The starting design was a nanobody directed at a DUF2513 domain-containing protein from Paracoccus.

Target: MKLDLDLIRDILLWIEENQSIAHDDIHDIELPGHNDHEVAYHVARLAKAGFVDATLQRVGGTDPGEIFLLYSIHAIEWPGHDLLEHLRDKTAMERAKGLLKAAGVKTLTELFKALQAEGADRLRLYLGGEI

Starting nanobody: QVKLEESGGGSVQTGGSLRLTCAASGRNLGAKLYGWFRQAPGKEREFVSGIEVKSDFTGYADSVKGRFTISRDNAKNTVDLQMNSLKPEDTAIYYCAAFGPRISRGAGELKMYWGQGTQVTVSS

Modelled complex:
């Protein structure tokens, strides 16, 4: 299953909007155009990369196409909040999608690192353009 | 508590068909996923097919793909497994299972319910 950055943003937005002060676990994210299997897969990728704190359970065989994932999301981690800010608006999302197509960017962790580095370069260029 | 009862097992010749039915009952069924598993003599229990409750997304083990079809009827609370082109290798006890939704941080374990199983025997 391909990494879908629009889905990643929408999952993080869902958690941001629906996480209560009472610390209710989230296990029922519903997003138009995506089935529960797609959502669970992306939650698992977010959790593995340290962007969310979630408990996951696998059901099925050993082949990737046979696996169903169930999840309970406990919180967004601090890097997850930062990742969301790099995806939140249309311009940021377009930049992130461009970086995901680049050679050497295969994971959410690598994408996040590239997003941070590009932001720093843009700031240096802005500050260094005194001529 | 969820109760699962399988039916439709039996004996059939190679190339034959059987339809298994799993009737789910009990207070607050709550399951996110239903599945069929099987266990042949001397082997571990293995996944056969699954269906997500909300999306009706289905998955199959490679060994049964194209021959078996999982479906469910929400009004009857049943999950069926249509088994076509049966082979001797399909001989096993078939179990229905229900999973989720709750995974507690402290427990770390998925809530699972299993049926008693139904025997399927495929002769040469």
């Amino acid at each position: 299953m391909k990494l879908d950055l629009d889905l990643i943003r929408d999952i993080l937005l869902w958690i941001e909007e629906n996480q209560s002060i009472a610390h209710d676990d989230i296990h029922d994210i519903e997003l138009p155009g995506h089935n529960d299997h797609e959502v669970a897969y992306h939650v698992a990728r977010l959790a593995k990369a340290g962007f969310v704190d979630a408990t996951l359970q696998r059901v099925g065989g050993t082949d990737p196409g046979e696996i169903f994932l169930l999840y309970s999301i406990h919180a967004i981690e601090w890097p997850g909040h930062d990742l969301l800010e790099h995806l939140r608006d249309k311009t940021a999302m377009e930049r992130a999608k461009g970086l995901l197509k680049a050679a050497g960017v295969k994971t959410l962790t690598e994408l996040f690192k590239a997003l941070q580095a590009e932001g720093a370069d843009r700031l240096r260029l802005y500050l260094g353009g005194e001529i | 508590q969820v109760k699962l009862e399988e039916s439709g097992g039996g004996s059939v010749q190679t190339g034959g068909s059987l339809r298994l039915t799993c009737a789910a009952s009990g207070r607050n069924l709550g399951a996110k996923l239903y599945g069929w598993f099987r266990q042949a003599p001397g082997k571990e229990r293995e996944f056969v097919s699954g269906i997500e409750v909300k999306s009706d997304f289905t998955g199959y083990a490679d060994s049964v793909k194209g021959r078996f079809t999982i479906s469910r009827d929400n009004a009857k609370n049943t999950v069926d497994l249509q088994m076509n082109s049966l082979k001797p290798e399909d001989t096993a006890i078939y179990y229905c299972a229900a999973f989720g939704p709750r995974i507690s941080r402290g427990a770390g374990e998925l809530k699972m319910y299993w049926g008693q199983g139904t025997q399927v025997t495929v002769s040469s």

Residues are numbered sequentially along each chain, without antibody numbering. The nanobody sat across the target's strands, with CDR1, CDR2 and framework Phe47 gathered around target Phe68. CDR2 also reached target Glu30, Asp36 and His37, while CDR3 lay against target His27, Val59 and Leu70. All structures and binding changes here were computed, not measured.

## Design 1

K32T, G50F and T58E were combined. In CDR1, Lys32 had hydrogen-bonded to the target's His27 backbone and touched its Leu70; CDR2's Gly50 and Thr58 grazed its Phe68. Predicted binding was weaker than at the start. No reliable pose emerged, leaving the cause unclear.

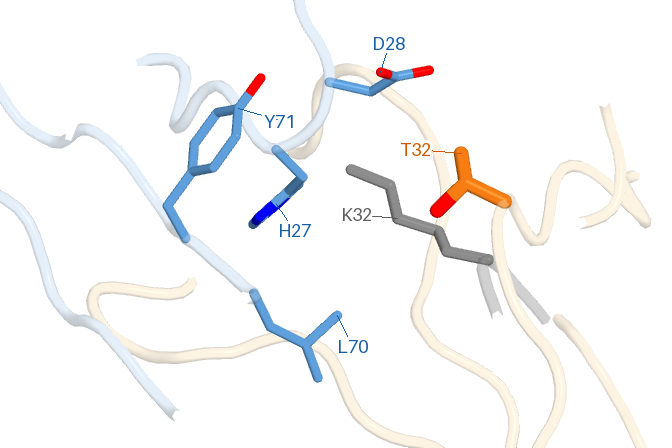
K32T near target His27 and Leu70, with the old side chain gray, the new one orange and the target blue. Here and below, any dashes link polar atoms that lie close in one sampled model; only those that persist from model to model count as bonds in the text.

## Design 2

S55D and F57Y altered CDR2, and L110F altered CDR3. Ser55 had skimmed target Asn35 and Asp36, Phe57 lay against target His37 and Phe68, and Leu110 met target Gln57 and Leu70.

Predicted binding was stronger, and all three changes were kept. Asp55 packed against target Asn35 and hydrogen-bonded to the Asp36 backbone, Tyr57 retained its predecessor's partners, and Phe110 spread across target residues 55–57 and 70–72. Binder Lys54 also gained a salt bridge to target Asp36. Better polar pairing or broader packing could each have helped.

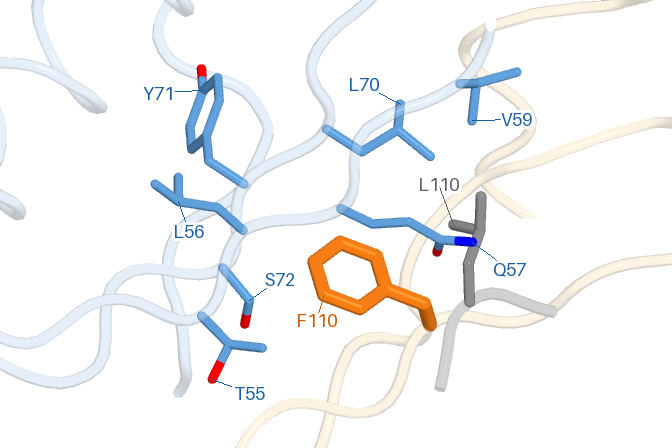
L110F beside target Gln57, Leu70 and Tyr71.

## Design 3

G50F, E52L and G59N all fell in CDR2. Glu52 had rested on target His37 and Phe68, both glycines brushed that Phe68, and Gly59 also brushed target Glu66. Against design 2, predicted binding weakened. The placement was uncertain; replacing two glycines may have crowded the interface.

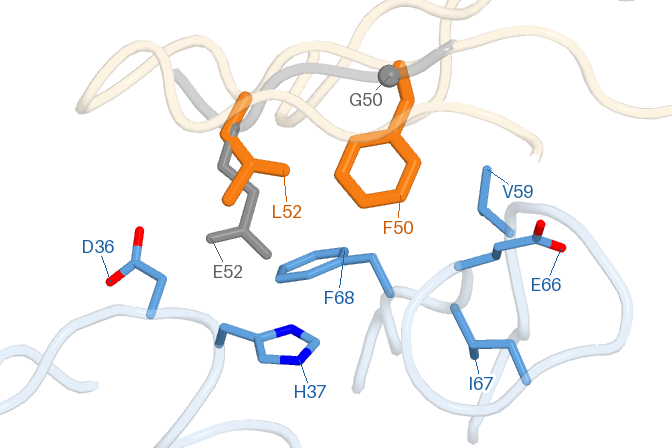
E52L and G50F near target His37 and Phe68.

## Design 4

G50F was tested alone, at the glycine bordering target Phe68. Predicted binding was weaker than for design 2, and the model found no dependable pose. A ring probably lacked room here, which could also have affected designs 1 and 3.

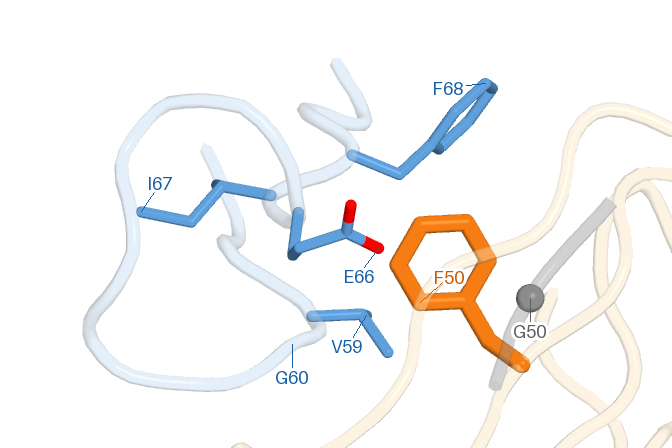
G50F near target Val59 and Phe68.

## Design 5

G50S came with F99L and A107V in CDR3. Gly50 had edged target Phe68, Phe99 covered target Val59 and Leu70, and Ala107 grazed target Asp25. Predicted binding fell far below design 2's. With the pose unresolved, lost aromatic packing and crowding were only possible explanations.

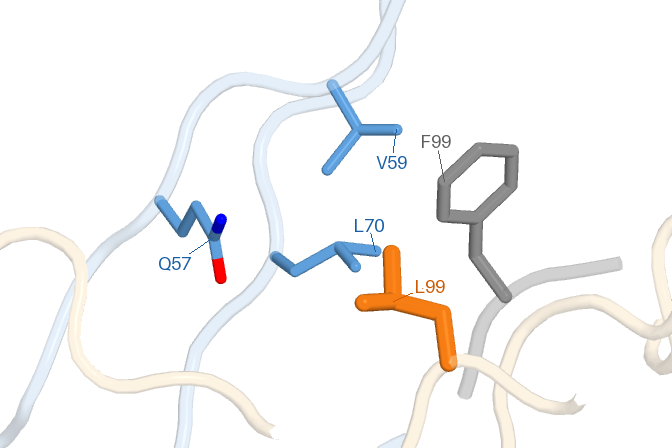
F99L near target Val59 and Leu70.

## Design 6

E52F replaced the CDR2 glutamate lying against target His37 and Phe68. This single change strengthened predicted binding, giving the best design so far.

Phe52 kept both contacts and added target Asp36. A ring probably suited the two aromatic neighbours better than a carboxylate, which is costly to bury near another acid. The gain came despite binder Asp55 now sitting close to the like-charged Asp36.

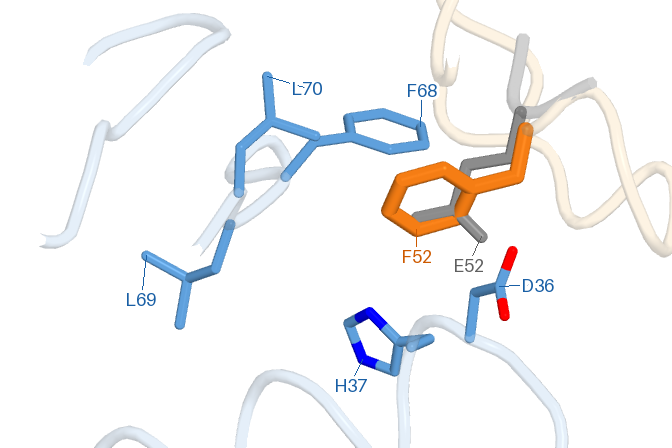
E52F among target Asp36, His37 and Phe68.

## Design 7

Y57I, F99Y and F110A changed three binder rings. Tyr57 had contacted target His37 and Phe68, Phe99 target Val59, and Phe110 the strands around target Leu70. Predicted binding was much weaker than for design 6. No trustworthy pose resulted, though removing two rings plausibly cost packing.

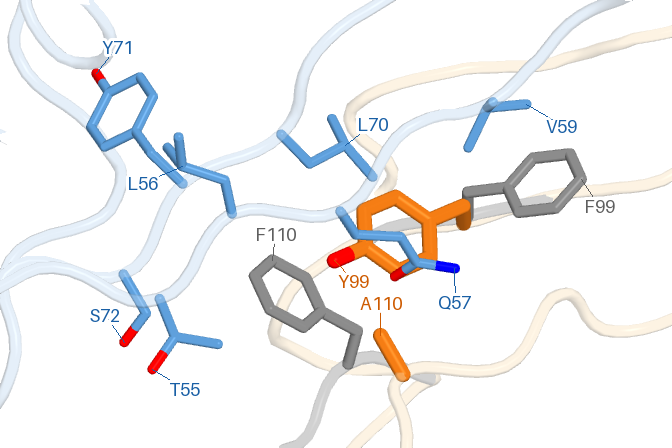
F110A and F99Y, overlaid on the earlier pose, near target Val59 and Leu70.

## Design 8

K54R, P101L and F110L were combined. CDR2's Lys54 had touched target Glu30 and formed a salt bridge with Asp36, CDR3's Pro101 rested on target His27, and Phe110 spanned the strands.

Predicted binding was about level with design 6, which stayed in place. Arg54 kept the bridge and added a hydrogen bond to the target's His34 backbone. Leu101 still met target His27, while Leu110 covered less but made a backbone hydrogen bond with target Gln57. The changes may have been individually neutral or offsetting.

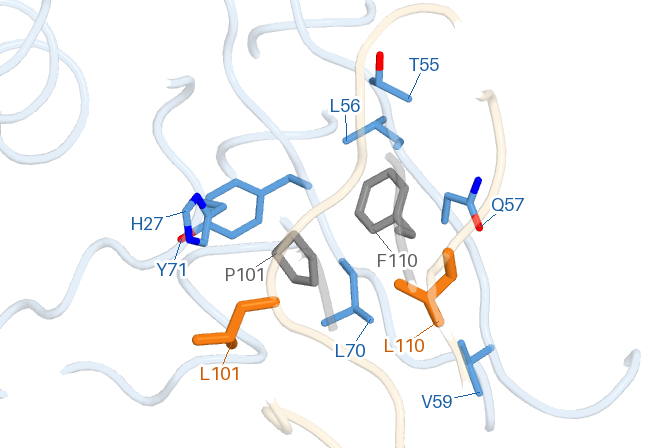
F110L and P101L near target His27, Gln57 and Leu70.

## Design 9

I51R replaced a CDR2 residue that skimmed target Phe68, while F99Y and F110Y added hydroxyls to rings facing target Val59 and Leu70, respectively. Predicted binding dropped sharply from design 6. The pose was doubtful; polar groups may have been poorly accommodated in these nonpolar surroundings.

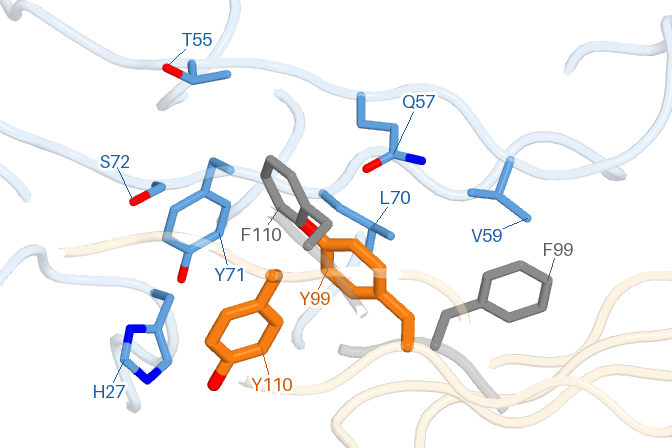
F110Y and F99Y near target Val59, Leu70 and Tyr71.

## Design 10

L33F enlarged a CDR1 residue touching target Val59 and Phe68. G100L and G108Y replaced CDR3 glycines that grazed target Leu70 and Ser72, respectively.

The result was far weaker predicted binding than design 6's. Phe33 kept its partners and Tyr108 reached target His74, but Leu100 made no stable contact and binder Phe99 lost target Val59. New contacts elsewhere, including a salt bridge from binder Lys65 to target Asp63, suggested that the added bulk had shifted the nanobody.

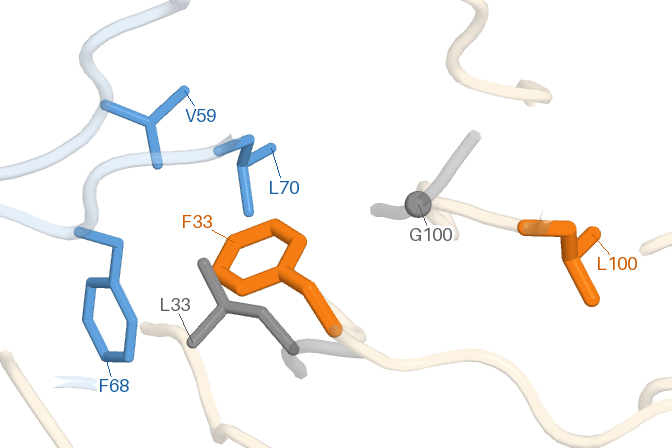
L33F and G100L near target Val59, Phe68 and Leu70.

## Design 11

F110V shrank the side chain spanning target residues 55–57 and 70–72. Predicted binding was essentially unchanged, and design 6 was retained.

Val110 touched only target Gln57 and Leu70, but binder Ile103 picked up target Thr55 and Leu70, and binder Arg102 formed a salt bridge with target Asp25. CDR3 apparently compensated, so the ring was dispensable.

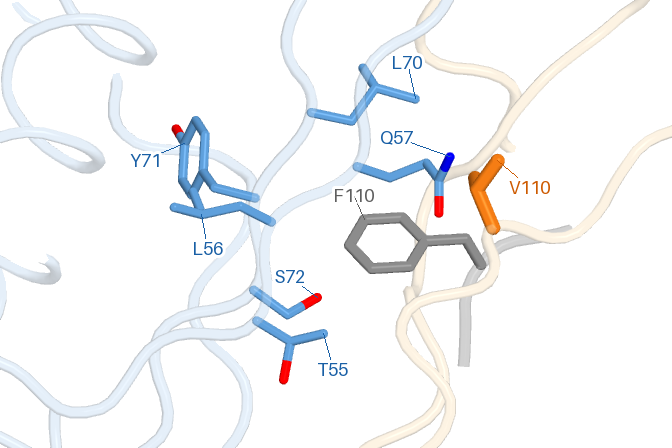
F110V beside target Gln57 and Leu70.

## Design 12

I51M and T58Y changed two residues at the edge of target Phe68, and F99V changed the ring on target Val59. Relative to design 6, predicted binding was weaker.

Met51 and Tyr58 remained marginal, while Val99 touched target Val59 and Leu70. Binder Lys54 lost its salt bridge to target Asp36, and binder Phe110 lost target Thr55, so indirect effects may have mattered.

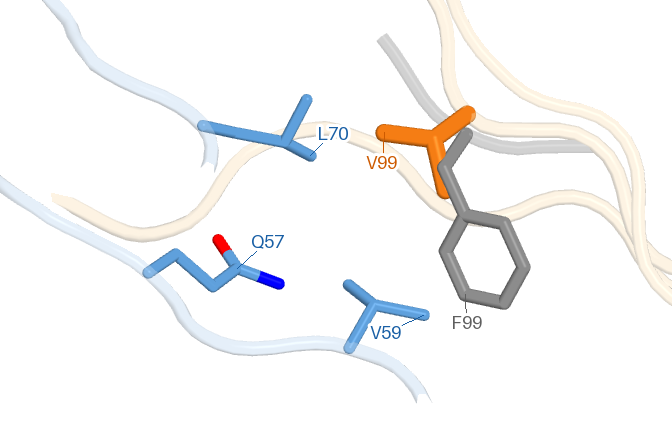
F99V near target Val59 and Leu70.

## Design 13

G50S, P101V and F110N replaced the glycine beside target Phe68, the proline on target His27 and the ring over target Leu70. Predicted binding was much weaker than design 6's. The nanobody could not be placed reliably; a polar amide at 110 was one possible liability.

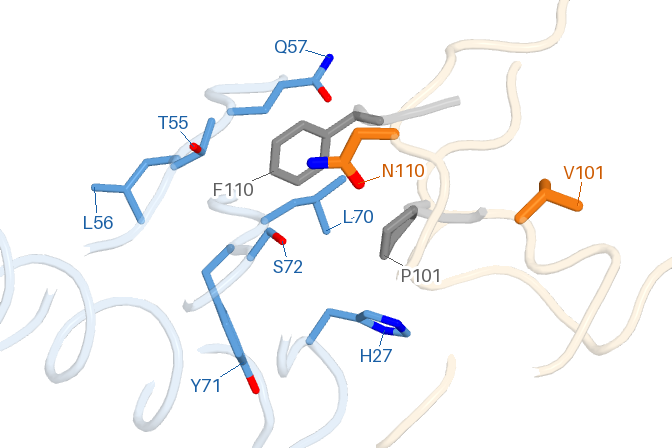
F110N and P101V, overlaid on the earlier pose, near target His27 and Leu70.

## Design 14

Y57I, F99L and F110R replaced the rings on target His37 and Phe68, on Val59, and around Leu70, respectively. Design 6 again had far stronger predicted binding. No convincing pose emerged, perhaps because packing was lost while a charge approached a hydrophobic patch.

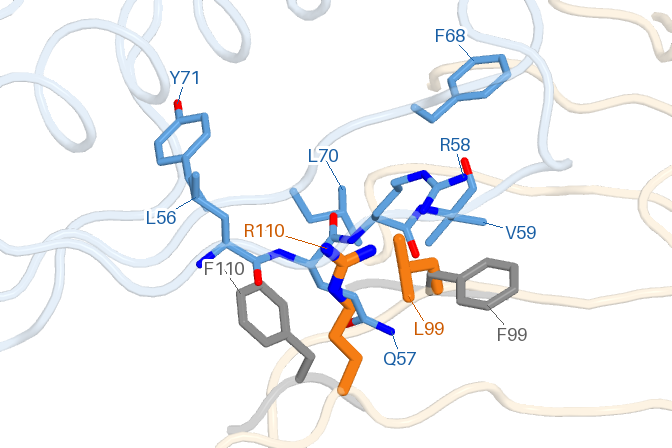
F110R and F99L, overlaid on the earlier pose, near target Val59 and Leu70.

## Design 15

K32H, F52V and I103T touched all three CDRs. Lys32 had bonded to the target's His27 backbone, Phe52 met target Asp36, His37 and Phe68, and Ile103 leaned on target His27.

Predicted binding weakened greatly against design 6. His32 touched target His27 and Asp28 without the hydrogen bond, Val52 reached only target Phe68, and Thr103 had no lasting contact. Any of these losses could have contributed.

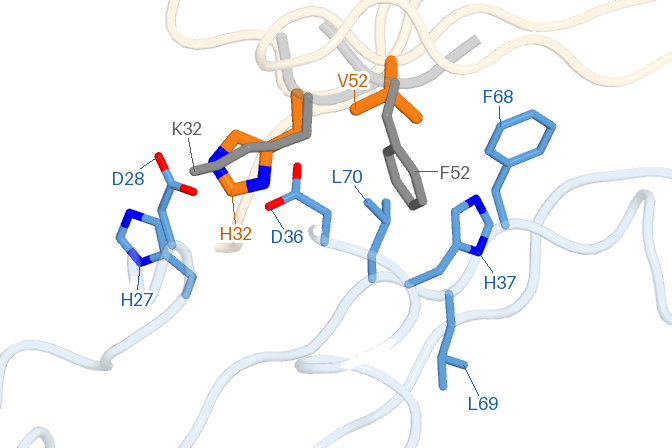
F52V and K32H near target His27, His37 and Phe68.

## Design 16

K32H and P101T changed two partners of target His27, and T58I changed a residue grazing target Phe68. Predicted binding came out weaker than design 6's.

Thr101 hydrogen-bonded to target His27, Ile58 stayed peripheral, and binder Leu33 gained target Leu70. His32 again lacked lysine's bond to the target backbone, which may have outweighed these additions.

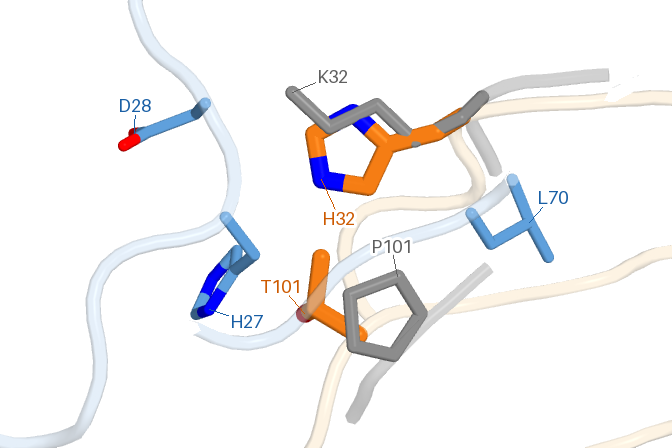
K32H and P101T near target His27 and Asp28.

## Design 17

Y57W enlarged the ring on target His37 and Phe68. Predicted binding was weaker than with design 6's tyrosine. Trp57 touched the same residues, so the contacts did not explain the decline; its shape may have fitted less well.

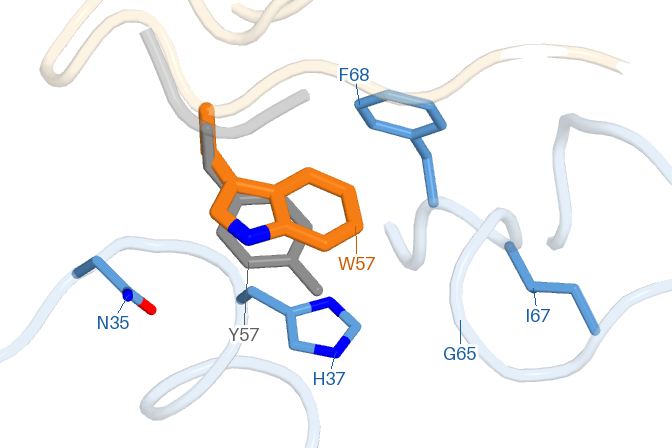
Y57W beside target His37 and Phe68.

## Design 18

A31V, K54R and G108V were combined. CDR1's Ala31 had no consistent target contact, Lys54 met target Glu30 and Asp36, and Gly108 brushed target Ser72.

Predicted binding was stronger than design 6's, and all three changes were kept. Val31 remained uninvolved, and Arg54 again added a bond to the target's His34 backbone. Val108 packed against target Asp25, His27 and Ser72, and both its backbone and binder Gly106's hydrogen-bonded to that Asp25, although binder Phe110 lost target Thr55. This CDR3 anchoring may have helped, but no change was isolated.

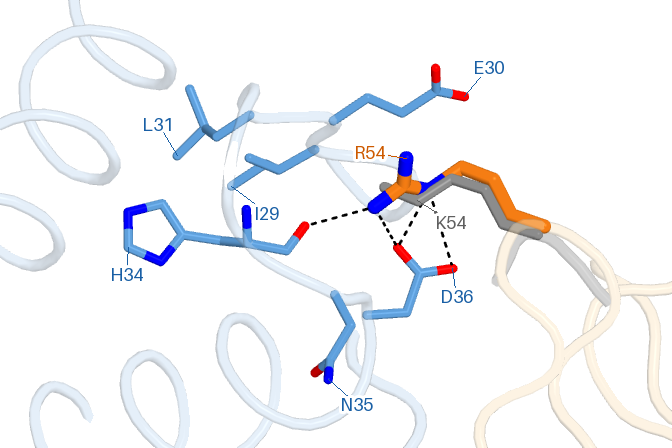
K54R near target Glu30, His34 and Asp36.

## What this target wants

Design 18 was the best overall, with a confidently modelled interface and far stronger predicted binding than the start. It carried A31V, E52F, K54R, S55D, F57Y, G108V and L110F.

Final nanobody: QVKLEESGGGSVQTGGSLRLTCAASGRNLGVKLYGWFRQAPGKEREFVSGIFVRDDYTGYADSVKGRFTISRDNAKNTVDLQMNSLKPEDTAIYYCAAFGPRISRGAVEFKMYWGQGTQVTVSS

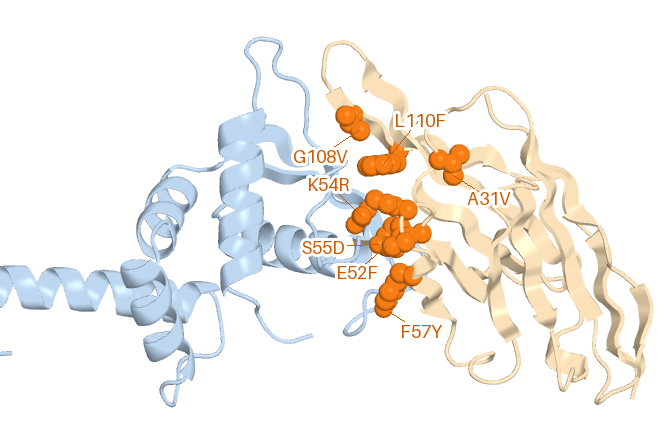
The final complex, with the target pale blue, the binder pale orange and changed side chains as orange spheres.

The predictions favored hydrophobic cover for target Phe68, Val59 and Leu70, supplied by binder Leu33, Phe47, Phe52, Tyr57, Phe99 and residue 110. Phe52 was the only gain isolated by a single change. Position 110 tolerated valine or, alongside other changes, leucine.

Around that core, the favored design paired binder Arg54 with target Asp36, bonded binder Asp55 and Lys32 to the target backbone, and placed binder Val108 and Pro101 against the Asp25–His27 loop, though their individual contributions were not established.

Predictions argued directly against phenylalanine at binder position 50 and tryptophan at 57. Replacing binder Lys32 or Phe99, or making position 110 polar, also accompanied weaker predicted binding, but only in combination with other changes.